The binder covered a surface with three parts: an exposed β-strand edge, a helical face beside it, and a largely hydrophobic patch where strands gave way to loops. This surface belonged to the target, a thioesterase family protein from Synergistota. All structures and effects on binding described here were computed, not measured.

Target sequence: MYHEIAISLRVRYSETDQMGIVYYANYLTWFEIGRTEYCRALGIPYTKWEEEGVLLPVVEASCRYLSPARYDDNLTVTTWVEEIKVSSMRFGYRIEREEDKKTLAEGTTRHAFVDKEGKLLRRKHPFYLWIQKLIEEK

Starting minibinder, 63 residues: RRAVEVQITLERDPDSGAWTVRIKVPNFRFATDRYLVEALRQFAEAPRKSGKRRPRIRFYPLN

Predicted structure:
């Protein structure tokens, strides 16, 4: 039973400024990659959520920038679920440079559970119960 | 078309000196990650305004 999922990626030239420093916004894209792969690794990819009528719009995000990522850095993006509520959940993230094991950034995203009309779900959906059990077994 | 409003706050941790960006989407019904990324890019490119830490940025859904 996984509580953390890690993926590797390499910083691309297009993600950096003229000095080779990663633009801060691109860290949020790395978070998105991390949580997408988190759900996939658990067998509940985002497409399966949508088939069950559950959409996951992002309602909050935070990113703490500890040290800059640079062009061609090899990164580990680690993702976990920090909290699940009936109508929302929060992912946690850690971005580390593999070469020196330095933590470059930490962050969170909060997602609301909505139906296809965008209305907040106020009942436990099937994935809520499954994820709640996963967090409790941690 | 309804706009997606994005609120951005910058904070500096006085102990570590690290910057934290916090982003909220009050009208989350149609928010996606690309709105968050684009909002932060627009925030970083906007002319600096003295004293403001919570700009509001609006997007229309692209589909």
């Amino acid at each position: 039973m996984y509580h953390e999922i890690a993926i590797s990626l390499r910083v691309r030239y297009s993600e950096t400024d003229q000095m080779g420093i990663v633009y801060y916004a691109n860290y949020l894209t790395w978070f998105e990659i991390g949580r997408t792969e988190y759900c996939r690794a658990l067998g509940i990819p985002y497409t399966k959520w949508e088939e069950e009528g559950v959409l996951l719009p992002v309602v909050e995000a935070s990113c703490r920038y500890l040290s800059p990522a640079r062009y061609d850095d090899n990164l580990t993006v680690t993702t976990w679920v920090e909290e699940i509520k009936v109508s929302s959940m929060r992912f946690g993230y850690r971005i580390e440079r593999e070469e020196d094991k330095k933590t470059l950034a930490e962050g969170t995203t909060r997602h609301a559970f909505v139906d296809k009309e965008g209305k907040l779900l106020r009942r436990k959906h099937p994935f809520y119960l499954w994820i709640q059990k996963l967090i409790e077994e941690k | 078309r309804r706009a997606v409003e994005v609120q951005i706050t910058l904070e500096r941790d006085p102990d570590s000196g690290a910057w934290t960006v916090r982003i909220k989407v009050p009208n989350f019904r149609f928010a996606t990650d690309r709105y968050l990324v684009e909002a932060l890019r627009q925030f970083a490119e906007a002319p600096r305004k003295s004293g403001k830490r919570r700009p509001r940025i609006r997007f229309y859904p692209l589909n």

In the starting model, the binder's second strand paired with the target's edge, its W19, V21, I23 and V25 making backbone hydrogen bonds to target Y65, C63, A61 and V59. The following loop set binder F28 on the hydrophobic patch, and the binder's first helix lay against the helical face. Each design was made from the best so far, called the baseline, and compared with it.

## Design 1: D13P

D13P left predicted binding about where it was. In the binder's first strand, D13 had formed a salt bridge with target R64, whereas proline made no lasting contact. New packing of binder A18 on target L66, and of binder W19 on target Y24 and Y65, may have compensated, or the bridge may have been worth little. The starting design remained the baseline.

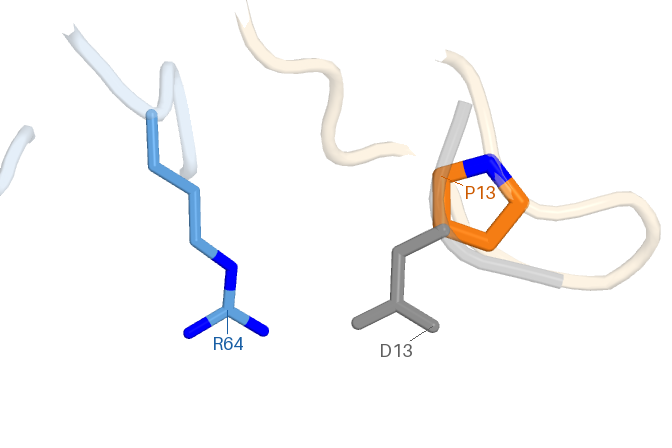
D13P near target R64, with the old side chain gray, the new one orange and the target residue blue. These views use one predicted model apiece and draw its polar contacts as dashes; the text counts only contacts that most of the models share.

## Design 2: I23W

The I23W form of the binder was predicted to grip the target less tightly. Binder I23 had paired with target A61 through its backbone, and with tryptophan there, the binder could not be placed reliably. The large ring may have crowded the paired strands, although no dependable contacts support that inference. The mutation was dropped.

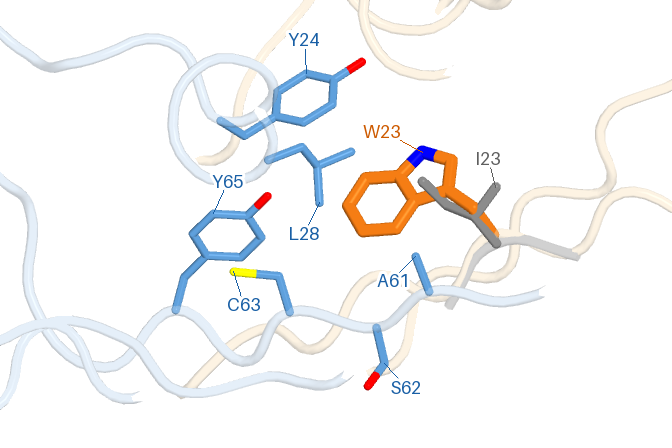
I23W among target Y24, L28, A61, S62, C63 and Y65.

## Design 3: D13N/R41W

The computed outcome of D13N/R41W was a less stable complex. Binder D13 lost the charge that had paired with target R64, while the first helix lost the arginine that had hydrogen-bonded to target N26. No trustworthy arrangement emerged, so the two effects could not be separated, and neither mutation was kept.

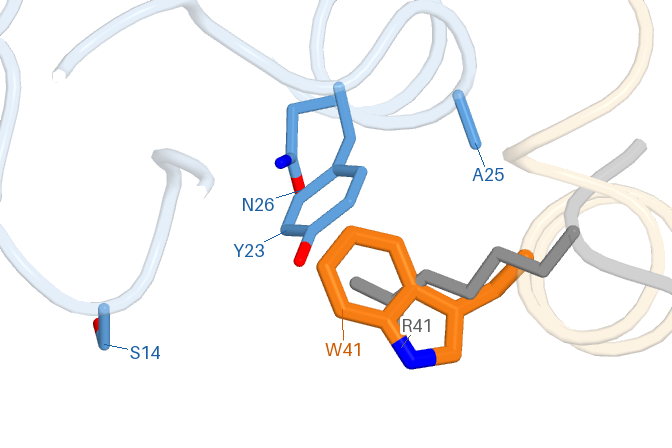
R41W beside target S14, Y23, A25 and N26.

## Design 4: F28W

Carrying F28W, the binder outperformed the baseline in predicted binding. The loop phenylalanine had rested against target V59, A112, V114 and L120. Tryptophan kept those partners and also reached P57. Nearby, binder F30 settled against target E117 and G118, and binder A31 gained a backbone hydrogen bond with target V58. The larger ring probably filled the patch better and helped seat the whole loop. This became the baseline.

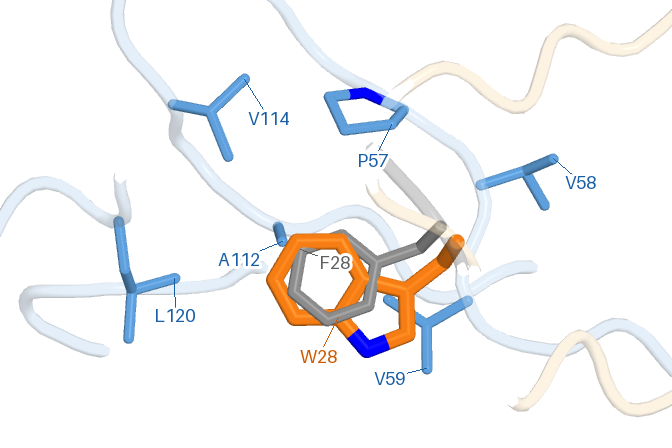
F28W against target P57, V58, V59, A112, V114 and L120.

## Design 5: R22V/V37L

R22V/V37L brought a large loss in predicted affinity. Binder R22, in the second strand, had only grazed target A61 and S62, while V37, in the first helix, had lain against target L28. The new complex was too uncertain for its contacts to explain the loss, and both mutations were discarded.

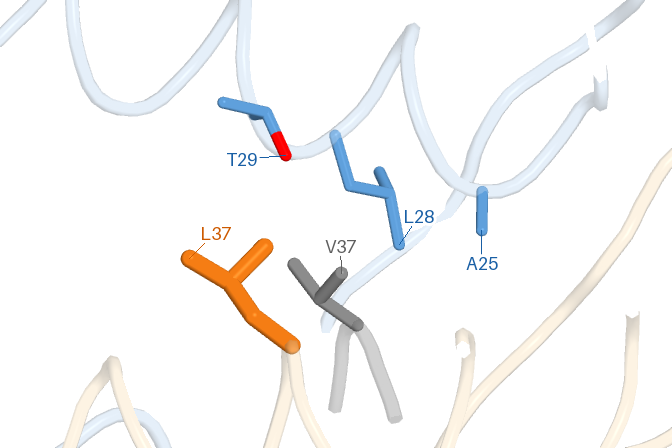
V37L near target A25, L28 and T29.

## Design 6: A18T/R29I

A18T/R29I was predicted to make a much looser binder than the baseline. Binder A18 had sat in the second strand at the fringe of target R64, Y65 and L66. Binder R29, in the loop, had touched target G118 and hydrogen-bonded to the backbone of E117. An isoleucine side chain cannot make that bond, but with no reliable placement of the binder, the cause stayed open. The baseline stood.

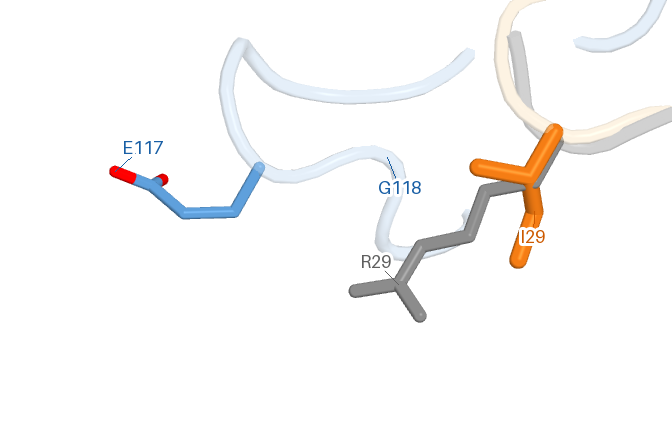
R29I beside target E117 and G118.

## Design 7: W28F/P47V

What W28F/P47V did to modelled binding was weaken it. Restoring phenylalanine gave up target P57, and binder F30 came away from target E117 and G118. Binder position 47, in the first helix, had no persistent target contact with either side chain. Because this mirrored design 4, the smaller ring was the likely cause, and the pair was rejected.

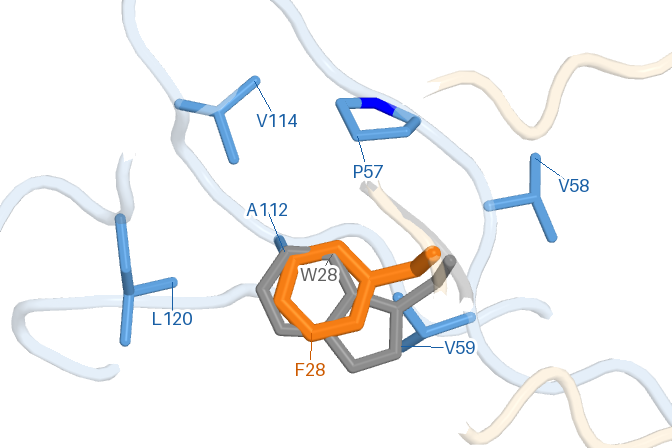
W28F against target P57, V58, V59, A112, V114 and L120.

## Design 8: D33R

The D33R form was expected to hold the target far less tightly. In the binder's first helix, D33 had formed a salt bridge with target R35 despite lying against the like-charged target E32. Arginine might seem a good partner for E32, but it lay against target Y46 instead. The bridge disappeared, as did the loop contacts of binder F30 and A31. Repulsion from R35 plausibly contributed, and aspartate stayed.

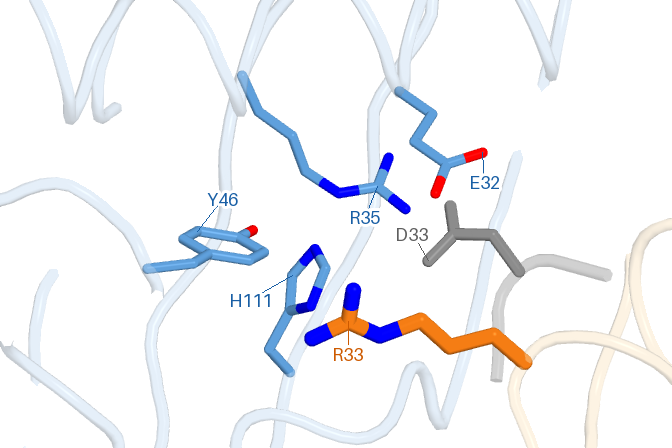
D33R among target E32, R35, Y46 and H111.

## Design 9: W19I/A31S

The predicted result of W19I/A31S was a more stable complex. Binder I19 preserved the backbone pairing with target Y65 and added packing against target Y24. In the loop, binder S31 hydrogen-bonded to the backbone of target V58, as alanine had. Branched isoleucine suits a strand, and serine offers a hydroxyl with little added bulk, so either could have helped. Both entered the baseline.

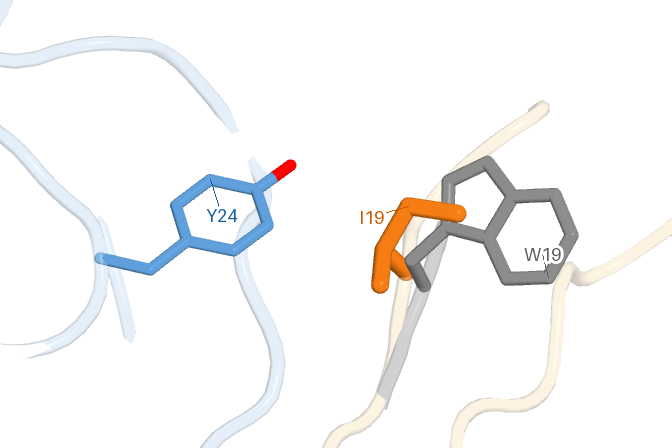
W19I next to target Y24.

## Design 10: V25P/L40H

With V25P/L40H, the binder fell far short of the baseline in computed binding. Proline has no amide hydrogen, and binder position 25 lost its backbone bond to target V59 while still touching it. Binder W28 slipped off target V59, A112 and L120, picking up G118. In the helix, binder H40 kept leucine's contacts with target Y24 and A25 but lost L28. All three parts of the interface were disturbed, and neither mutation was retained.

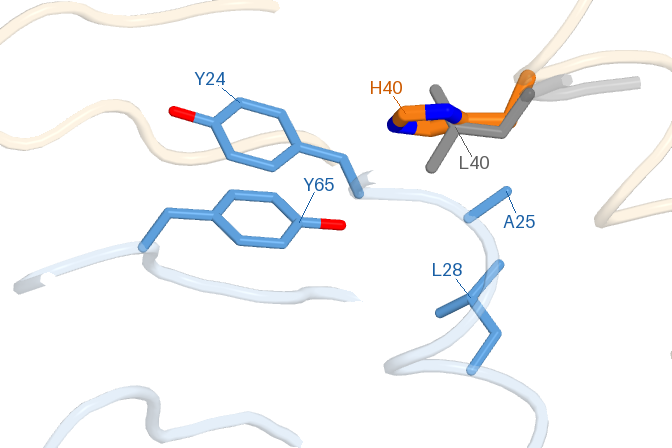
L40H near target Y24, A25, L28 and Y65.

## Design 11: R29Q/P47V

R29Q/P47V gave a gain in predicted affinity. Binder Q29 stayed against target G118 but lacked the hydrogen bond that arginine had made to that residue's backbone in the baseline. Binder V47, like proline, made no lasting target contact, while binder I19 gained packing on target Y65. These contacts hardly explain the gain. Removing a helical proline may have helped the fold, but P47V had also been part of the weaker design 7. The pair was carried forward.

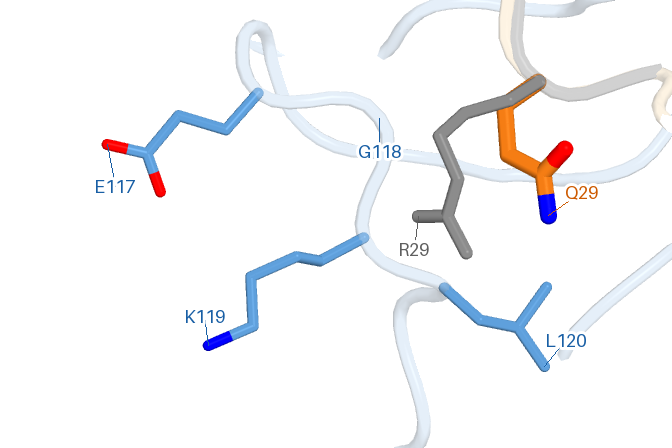
R29Q beside target E117, G118, K119 and L120.

## Design 12: K24R/L40H

K24R/L40H likely made a looser binder than the baseline, according to the prediction. Either side chain at binder position 24, in the second strand, only brushed target V59 and E60. Binder H40 retained the packing on target Y24, A25 and L28 and added a hydrogen bond to Y65. Burying a polar ring can cost more than such a bond repays, though this pair alone could not establish that. Neither was kept.

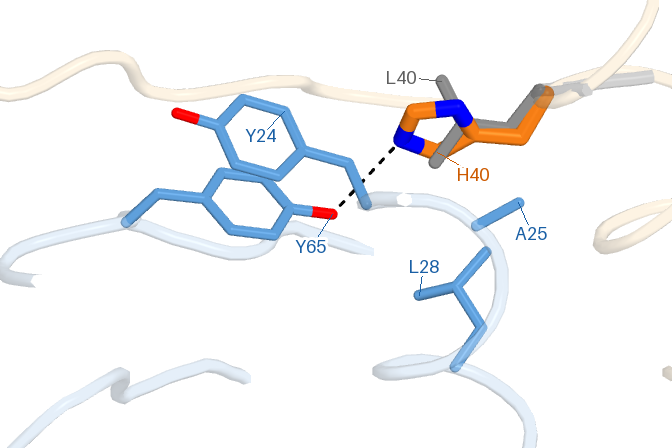
L40H among target Y24, A25, L28 and Y65.

## Design 13: L40H/Y60P

The effect of L40H/Y60P on predicted binding was to weaken it greatly. Binder H40 made the same contacts as in design 12, and binder I19 lost its packing on target Y65. Binder position 60, in a loop, had no stable target contact before or after, so any further cost from proline may have come through the binder's own fold. The baseline was unchanged.

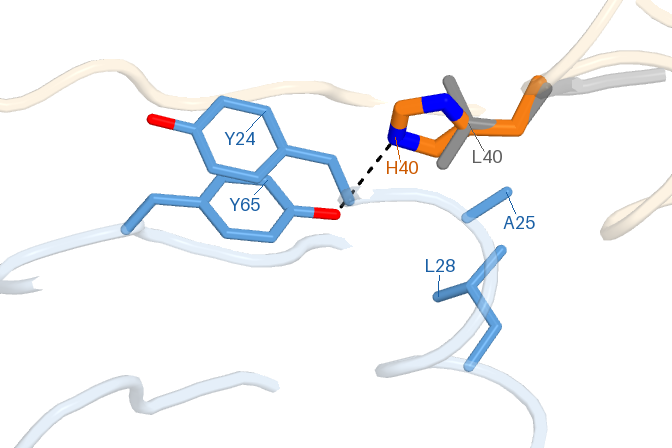
L40H with target Y24, A25, L28 and Y65.

## Design 14: W28P

The W28P form gripped the modelled target far less tightly. Of tryptophan's partners, proline kept only target V59, giving up P57, A112, V114 and L120. Binder F30 also left target E117 and G118. A small, rigid residue apparently could neither cover the patch nor support the neighbouring loop, and tryptophan was retained.

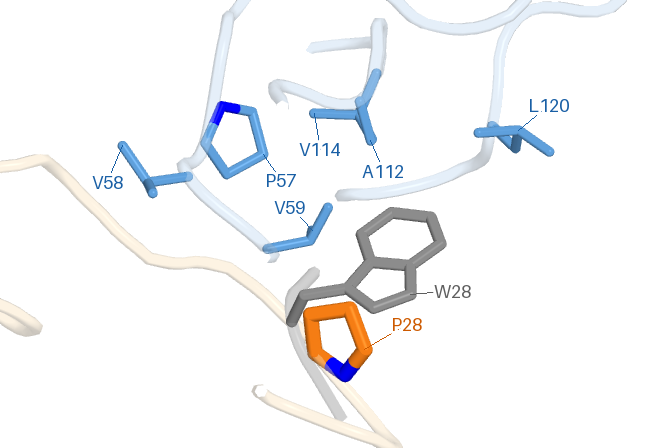
W28P against target P57, V58, V59, A112, V114 and L120.

## Design 15: T20W/D33S

The computed outcome of T20W/D33S was a strongly destabilized complex. In the second strand, binder T20 had skimmed target C63 and R64, whereas tryptophan pressed against both and against S62. Binder S33 still touched target E32 but lost the salt bridge to R35. Binder W28 also lost target P57, and binder V37 lost target L28. Design 8 makes the missing bridge a reasonable suspect, although T20W may have contributed. Both were dropped.

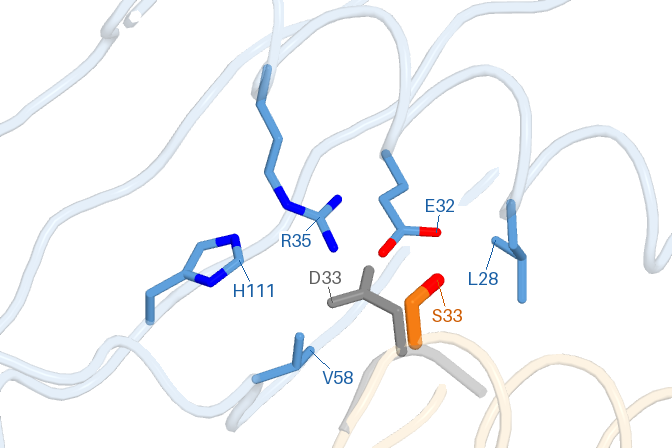
D33S among target L28, E32, R35, V58 and H111.

## Design 16: K24R

Carrying K24R alone, the binder roughly matched the baseline in predicted binding. Arginine preserved the positive charge and the marginal contact with target V59 and E60, although binder I19 lost its packing on target Y65. This near-neutral result pointed to L40H as the likely liability in design 12. Lysine stayed in the baseline.

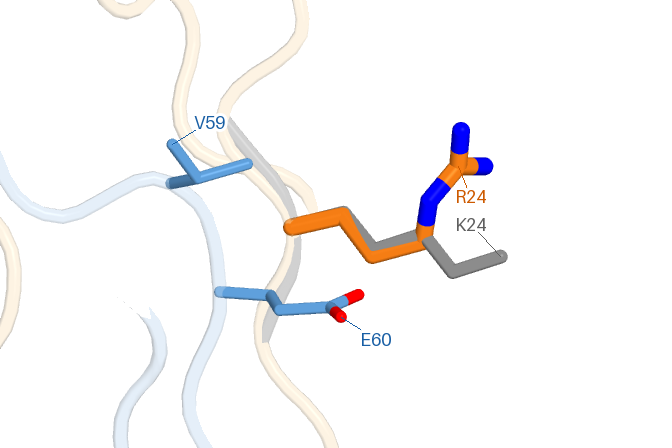
K24R beside target V59 and E60.

## Design 17: I23L/L40H

I23L/L40H led to a loss in predicted affinity. Binder L23 maintained the backbone bond to target A61 and added packing on L28 and A61, while binder H40 again hydrogen-bonded to target Y65. Binder D13 regained its bridge to target R64, and binder I19 no longer packed against Y65. The added contacts probably failed to offset burying histidine, but leucine's own effect was not isolated. Neither mutation was adopted.

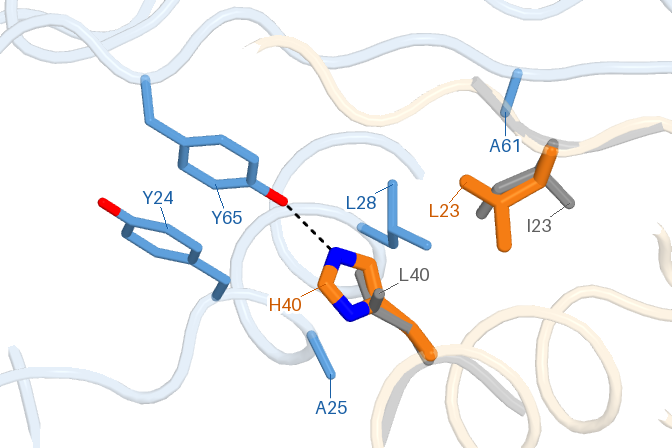
I23L and L40H among target Y24, A25, L28, A61 and Y65.

## The best design

Design 11 was the best overall, carrying W19I/F28W/R29Q/A31S/P47V. It was predicted to bind far better than the start, with a confidently modelled interface.

Final sequence: RRAVEVQITLERDPDSGAITVRIKVPNWQFSTDRYLVEALRQFAEAVRKSGKRRPRIRFYPLN

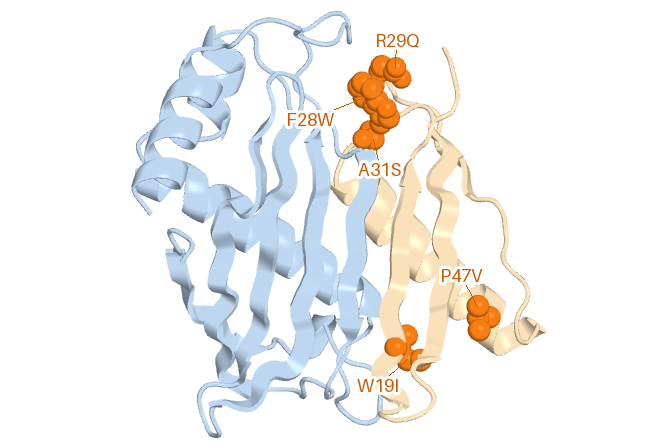
The whole final complex, with the target pale blue, the binder pale orange and the side chains that differ from the start as orange spheres.

## What this target wants

The predictions favored an unbroken binder strand at positions 19, 21, 23 and 25, paired with target Y65, C63, A61 and V59 and carrying isoleucine or valine. At binder position 28, they favored a large aromatic ring across target P57, V59, A112, V114 and L120, with tryptophan ahead of phenylalanine and far ahead of proline. Binder Q29, F30 and S31 completed that loop, though their separate contributions were unknown.

Along the binder's helix, the favored arrangement was aspartate at 33, facing target R35, with aliphatic L36 on target V58, and V37 and L40 on the face formed by target Y24, A25 and L28. The predictions argued against tryptophan at binder position 23, proline at 28 and arginine at 33. From paired mutations, they also cautioned against proline at 25, serine at 33 and histidine at 40, even when that histidine added a hydrogen bond.